Design review of a minibinder against a Bacillales tetratrico peptide repeat group 5 domain-containing protein

Target sequence: MNTKSNFRERLNKAIALREDGRAKQDMAILKEARDLLLNMSKDHPDNAEINYQIGIAYDNSGLNNKAIPYYVKSIDQGLSGSDLQRCLFGLKACSAPLSIRIFACGGFST

Starting binder: DEEKEEEIEELEETIETLTEMLKEDVHNPDVRELLEAFIEALKAWIEAVKNGKIDEVIELWEEIFEKIMKRSFQPD

Backbone model:
Amino acid sequence: MNTKSNFRERLNKAIALREDGRAKQDMAILKEARDLLLNMSKDHPDNAEINYQIGIAYDNSGLNNKAIPYYVKSIDQGLSGSDLQRCLFGLKACSAPLSIRIFACGGFST
Amino acid sequence: DEEKEEEIEELEETIETLTEMLKEDVHNPDVRELLEAFIEALKAWIEAVKNGKIDEVIELWEEIFEKIMKRSFQPD
């Protein structure tokens, strides 16, 4: 086994835990995933993907103001591809007032 | 109204965060342009909340976002 697979394995585990917390709407699981990602970021401060995942973890917990700087940092660090597109939509949503976010979820069309 | 004041305060906190990042943390010109556009939109949103004209700002918000996405994703 090489050390690169250990890094990816740690990150994938943290991502899966965050997704589980989101699906269950479980704030304690979301916090656990966020803490794992924050610990990883100490070893990899310039990693765009880790910062993106921290942003999502805050976003999933409804902590929009805390998510914003992580989303921005990940984009500045060169986040790319479909992650960049998702991150930009996340940043737009987190930056919007609550009234826009509620309206988008319950949009009216007849 | 206290709920409108709380929404304005949240928007002002977001503007402050983005402004501080522009000063110290963000150097990529495409990302700087993105943040400047968001700050302008948030400021317009605050004025709309104060004046009760939110519908006008919704259209502006969507237009600014589409321009940012188009410019930020263009290869150069």

All structures and binding effects here are computed predictions, not measurements.

The first mutant swaps M to L at position 21, V to I at 31 and S to T at 72. M21 rests against target P69 and V72, V31 meets target I75 and D76, and S72 has no lasting contact. If these swaps are applied, predicted binding goes up sharply, and the mutant becomes the template. L21 keeps both partners, I31 keeps only I75, and T72 stays free. Branched aliphatic side chains may suit this nonpolar patch, but no single swap can be credited.

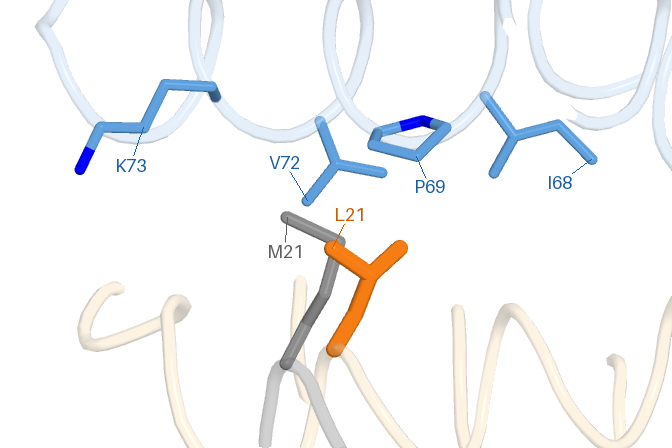
M to L at position 21 near target I68, P69, V72 and K73, with the old side chain gray, the new one orange and target residues blue. Dashes in these pictures mark polar contacts in a single prediction; the description keeps to bonds found in a majority of the models.

Next come L to Y at position 11, L to I at 21 and I to M at 58. L11 touches target P97, L21 covers P69 and V72, and I58 grazes I100. The computed call is unfavorable. Y11 keeps P97, I21 adds I68 and M58 settles against I100, while binder T17 loses P69. The added contacts bring no benefit, perhaps because the new shapes fit less comfortably.

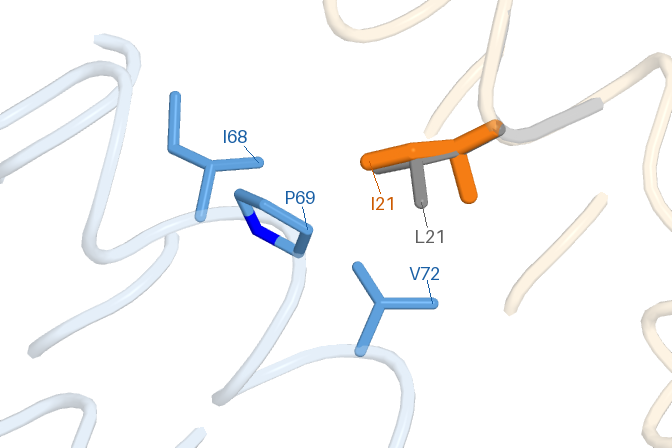
L to I at position 21, with target I68, P69 and V72.

Another mutant swaps L to I at position 18, N to S at 28 and F to D at 65. L18 skims target I68 and S95, N28 makes a backbone hydrogen bond to D76, and F65 lies against L88, F89 and K92. Grafting these on leaves the predicted grip about the same, and the template stays. I18 changes little, S28 releases D76, and D65 forms a salt bridge with K92. That charge pair may offset the lost aromatic packing.

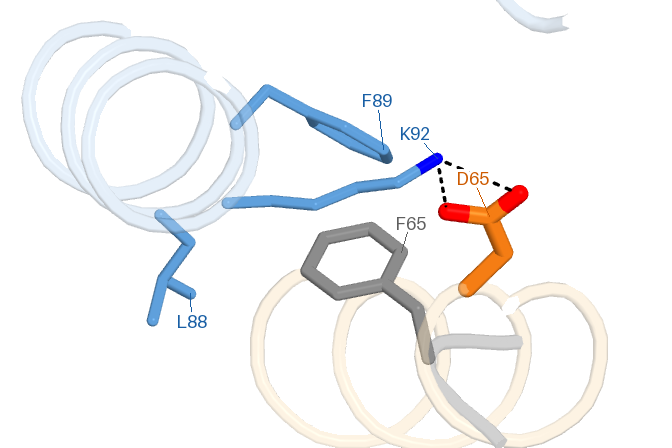
F to D at position 65, with target L88, F89 and K92.

The following swaps are E to I at position 10, L to F at 11 and F to M at 65. E10 pairs with target R101, L11 touches P97, and F65 covers L88, F89 and K92. With these applied, binding is expected to fall steeply. The binder cannot be placed reliably, so its contacts are unknown. Isoleucine cannot form the R101 salt bridge, which is one possible cause.

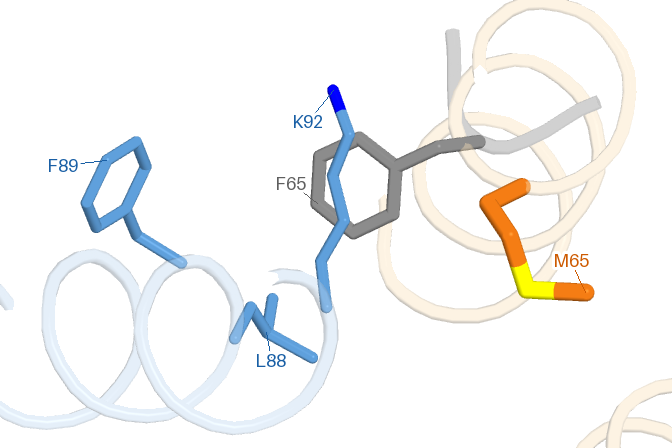
F to M at position 65, with target L88, F89 and K92.

W to R at position 61, on the third helix, replaces a ring that spans target K92, S95, A96, P97 and I100. The predicted verdict is unfavorable. R61 hydrogen-bonds to the K92 backbone and still touches A96, but loses S95, P97 and I100. It also puts a positive charge beside that lysine, so repulsion and lost coverage probably both contribute.

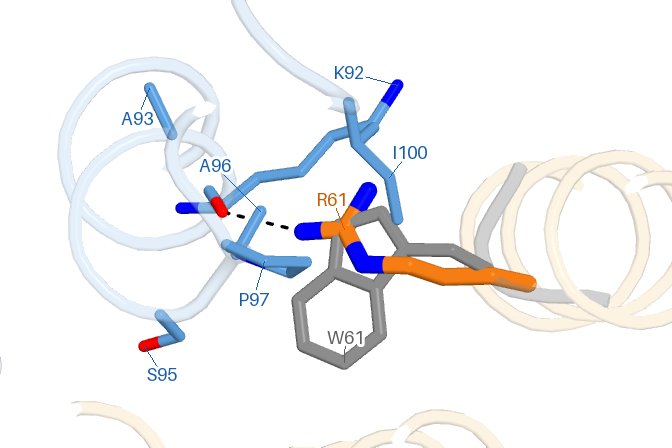
W to R at position 61, with target K92, S95, A96, P97 and I100.

On the second helix, a mutant swaps I to L at position 31, F to M at 38 and L to Y at 42. These touch target I75, the K92 and S95 pair, and P97, respectively. The swaps loosen the modelled grip. L31 adds V72 and D76, and Y42 hydrogen-bonds to the S95 backbone, but M38 only brushes S95 and binder W61 loses K92. Thinner aromatic cover around K92 may outweigh the gains.

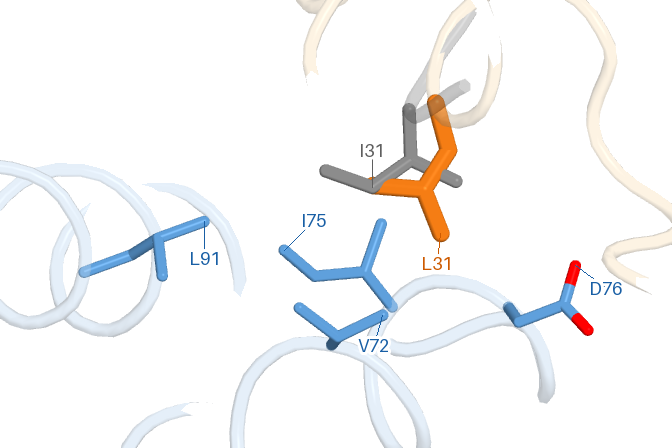
I to L at position 31, with target V72, I75, D76 and L91.

A to V at position 41 changes a second-helix residue with no stable target contact. If it is applied, predicted binding goes up, and this mutant becomes the template. V41 also stays off the target, while binder E10 gains P97 and a hydrogen bond to the L98 backbone, and some other contacts fade. The effect looks indirect, possibly through better packing between the binder's helices.

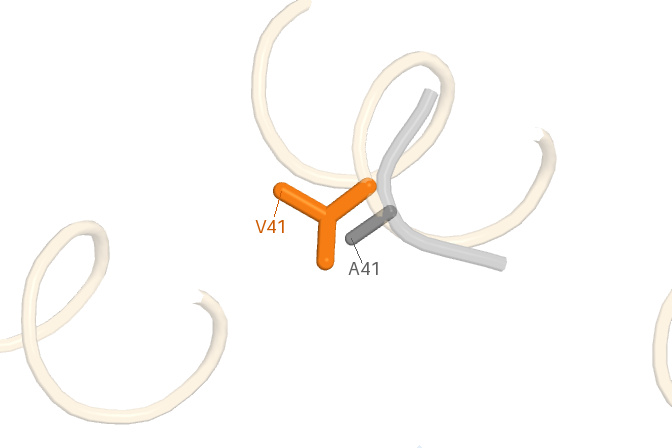
A to V at position 41, with no target residue near enough to draw.

On the third helix come I to V at position 54, F to Y at 65 and M to R at 69. I54 makes no lasting contact, while F65 and M69 share target L88 and F89, and F65 also meets K92. The computed call is favorable, and all the swaps enter the template. V54 stays free. Y65 retains L88 and K92 and hydrogen-bonds to the F89 backbone, while R69 and the backbone of binder F73 bond to Q85. Polar partners may suit this edge of the site, though each swap's share is unknown.

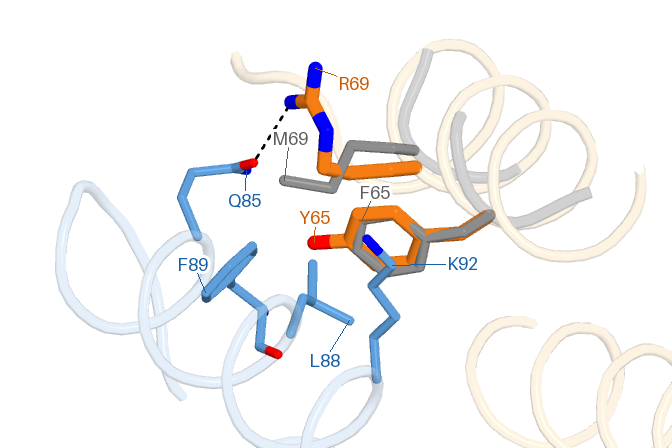
F to Y at position 65 and M to R at 69, with target Q85, L88, F89 and K92.

The next mutant swaps N to R at position 28, V to W at 54 and D to E at 55. Only the loop residue N28 holds the target, at D76. Grafting these on greatly loosens the predicted grip, and no dependable bound arrangement emerges. A disturbed loop or crowding from the tryptophan could be responsible.

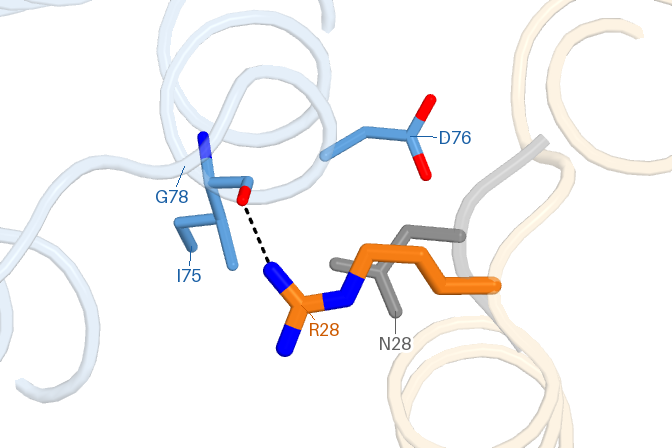
N to R at position 28, with target I75, D76 and G78.

Then come E to R at position 7, N to Y at 28 and W to F at 61. E7 touches target P97 and hydrogen-bonds to S99, N28 holds D76, and W61 covers K92, S95 and A96. Under these swaps, binding is predicted to drop heavily. The binder's placement is too uncertain to read contacts, and with separate anchors altered together, the cause is unresolved.

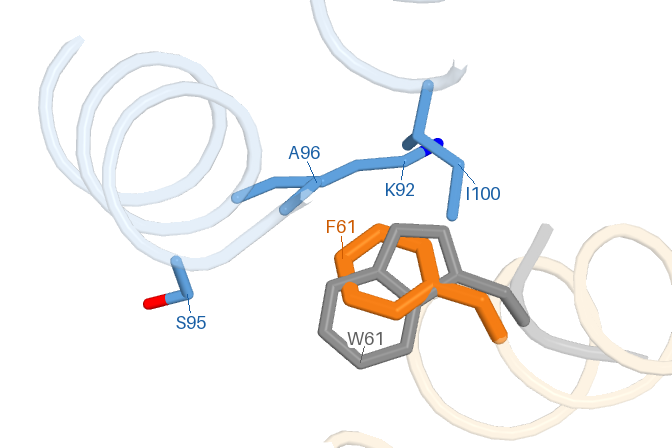
W to F at position 61, with target K92, S95, A96 and I100.

Another mutant swaps E to R at position 10, E to F at 62 and Q to N at 74. E10 and E62 form salt bridges with target R101 and K92, and Q74 grazes Q85. The predicted call is strongly unfavorable. R10 keeps only L98, F62 turns to I100, and N74 still grazes Q85. Both salt bridges vanish, suggesting that acids matter opposite these basic residues.

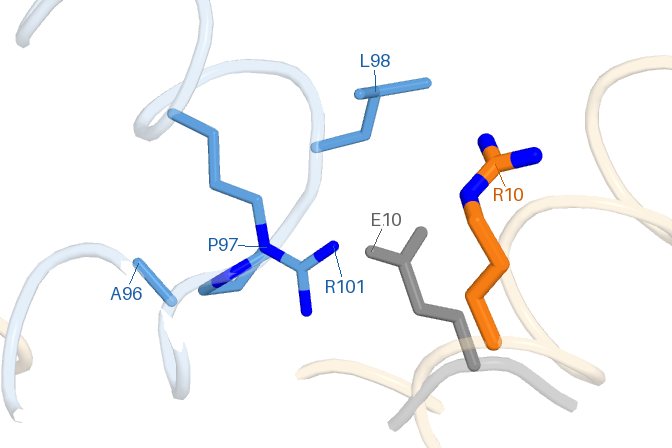
E to R at position 10, with target A96, P97, L98 and R101.

Y to Q at position 65 removes the ring that meets target L88, K92 and the F89 backbone. The modelled grip is essentially unchanged, and the template keeps tyrosine. Q65 only brushes K92, while binder V26 and L42 gain contacts elsewhere. Together with the earlier aspartate, this suggests that position 65 does not need a ring.

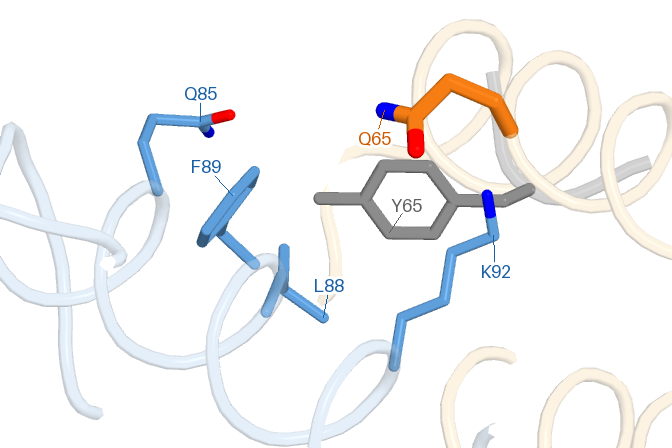
Y to Q at position 65, with target Q85, L88, F89 and K92.

The next swaps are E to Q at position 13, L to E at 35 and E to L at 62. E13 hydrogen-bonds to target N65, L35 rests on V72, and E62 pairs with K92. If they are applied, predicted binding goes far down, with no trustworthy placement. A charge facing nonpolar V72 and the loss of K92's acidic partner are both plausible penalties.

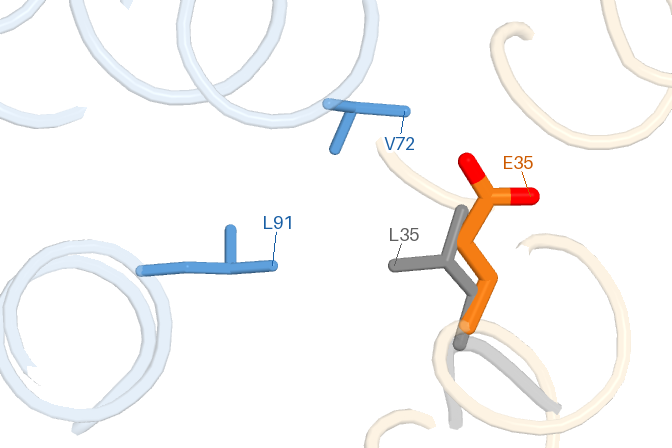
L to E at position 35, laid onto the template's pose, with target V72 and L91.

A further mutant swaps E to Q at position 10, L to N at 35 and Q to H at 74. E10 holds target P97, L98 and R101, L35 meets V72, and Q74 skims Q85. The computed verdict is strongly unfavorable. Q10 now lies loosely by target L63 and N65, N35 hardly reaches V72, and H74 is free. The binder appears to shift, perhaps for lack of both a charge pair and a hydrophobic anchor.

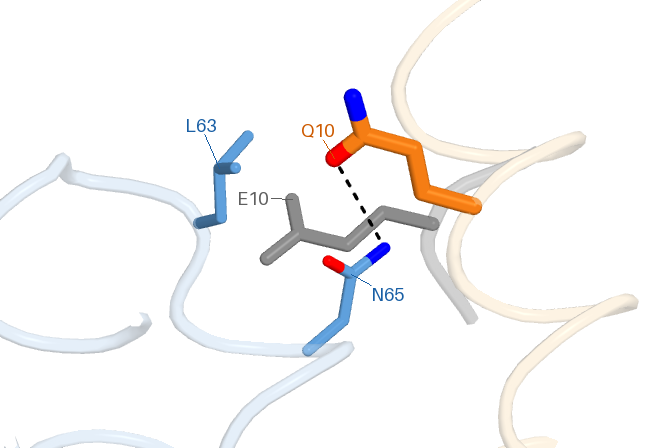
E to Q at position 10, with the old binder laid onto the new pose, near target L63 and N65.

Next are E to L at position 7, L to Q at 11 and R to A at 69. E7 and L11 touch target P97, and E7 and R69 hydrogen-bond to S99 and Q85, respectively. Grafting these on weakens the predicted grip severely. L7 moves to L98, Q11 stays at P97, and A69 touches nothing. Losing hydrogen bonds at both ends of the site may explain the drop.

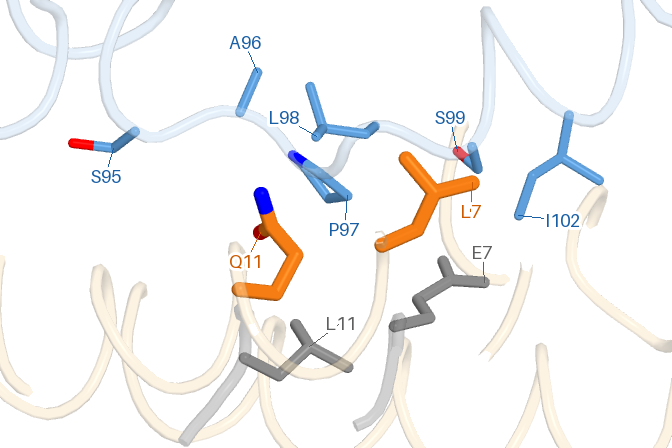
E to L at position 7 and L to Q at 11, with target S95, A96, P97, L98 and S99.

V to W at position 54, on its own, changes a residue with no steady hold on the target. With this swap, binding is expected to go down sharply. W54 stays off the target too, yet the salt bridges from binder E10 and E62 disappear. The bulky ring may distort the helix bundle, and it could account for the earlier result with W54.

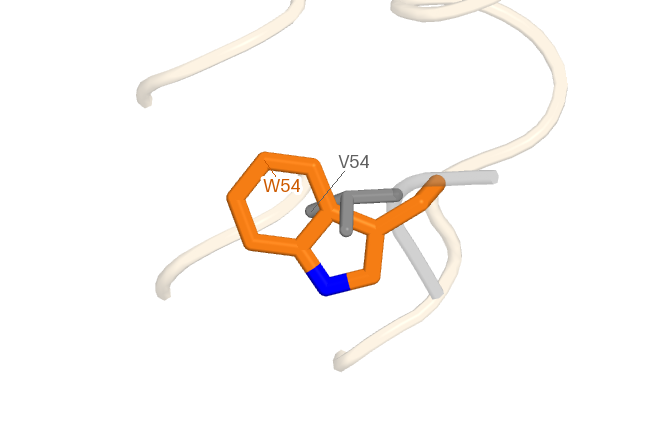
V to W at position 54, with no target residue near enough to draw.

Another mutant swaps L to I at position 34, L to N at 42 and Q to N at 74. L34 lightly touches target L88 and L91, L42 grazes S95, and Q74 skims Q85. The predicted call is strongly unfavorable. I34 still brushes L88, N74 is free, and N42 hydrogen-bonds to the S95 backbone, while binder E7 and E10 lose P97. These modest changes hardly explain so large a drop, though the leucines may support the binder's core.

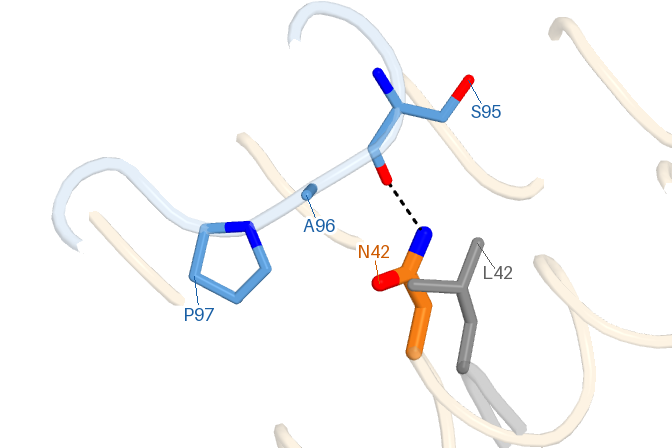
L to N at position 42, with target S95, A96 and P97.

The best design is the template carrying L21, I31, V41, V54, Y65, R69 and T72. It is predicted to bind far better than the start, with a confidently modelled interface.

Final binder: DEEKEEEIEELEETIETLTELLKEDVHNPDIRELLEAFIEVLKAWIEAVKNGKVDEVIELWEEIYEKIRKRTFQPD

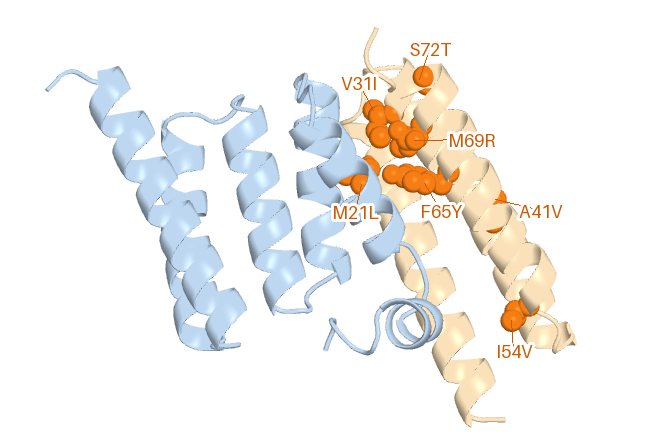
The final complex, with the target pale blue, the binder pale orange and side chains that differ from the start as orange spheres.

The predictions favor aliphatic binder residues at 21, 31 and 35 over target P69, V72 and I75, and aromatic F38, W45 and W61 across the target stretch from L91 to I100. Around these, they favor acids at 10 and 62 opposite target R101 and K92, and hydrogen-bonding groups at 7, 13, 28 and 69 for target S99, N65, D76 and Q85. Most of these preferences rest on contacts and grouped swaps, so they remain tentative.

Single swaps give firmer guidance: the predictions prefer valine to alanine at 41, tolerate glutamine at 65, and disfavor arginine at 61 and tryptophan at 54. Polar replacements for L35 or L42 and removal of the acids at 10 or 62 appear only in mutants with weaker predicted binding, and are best avoided.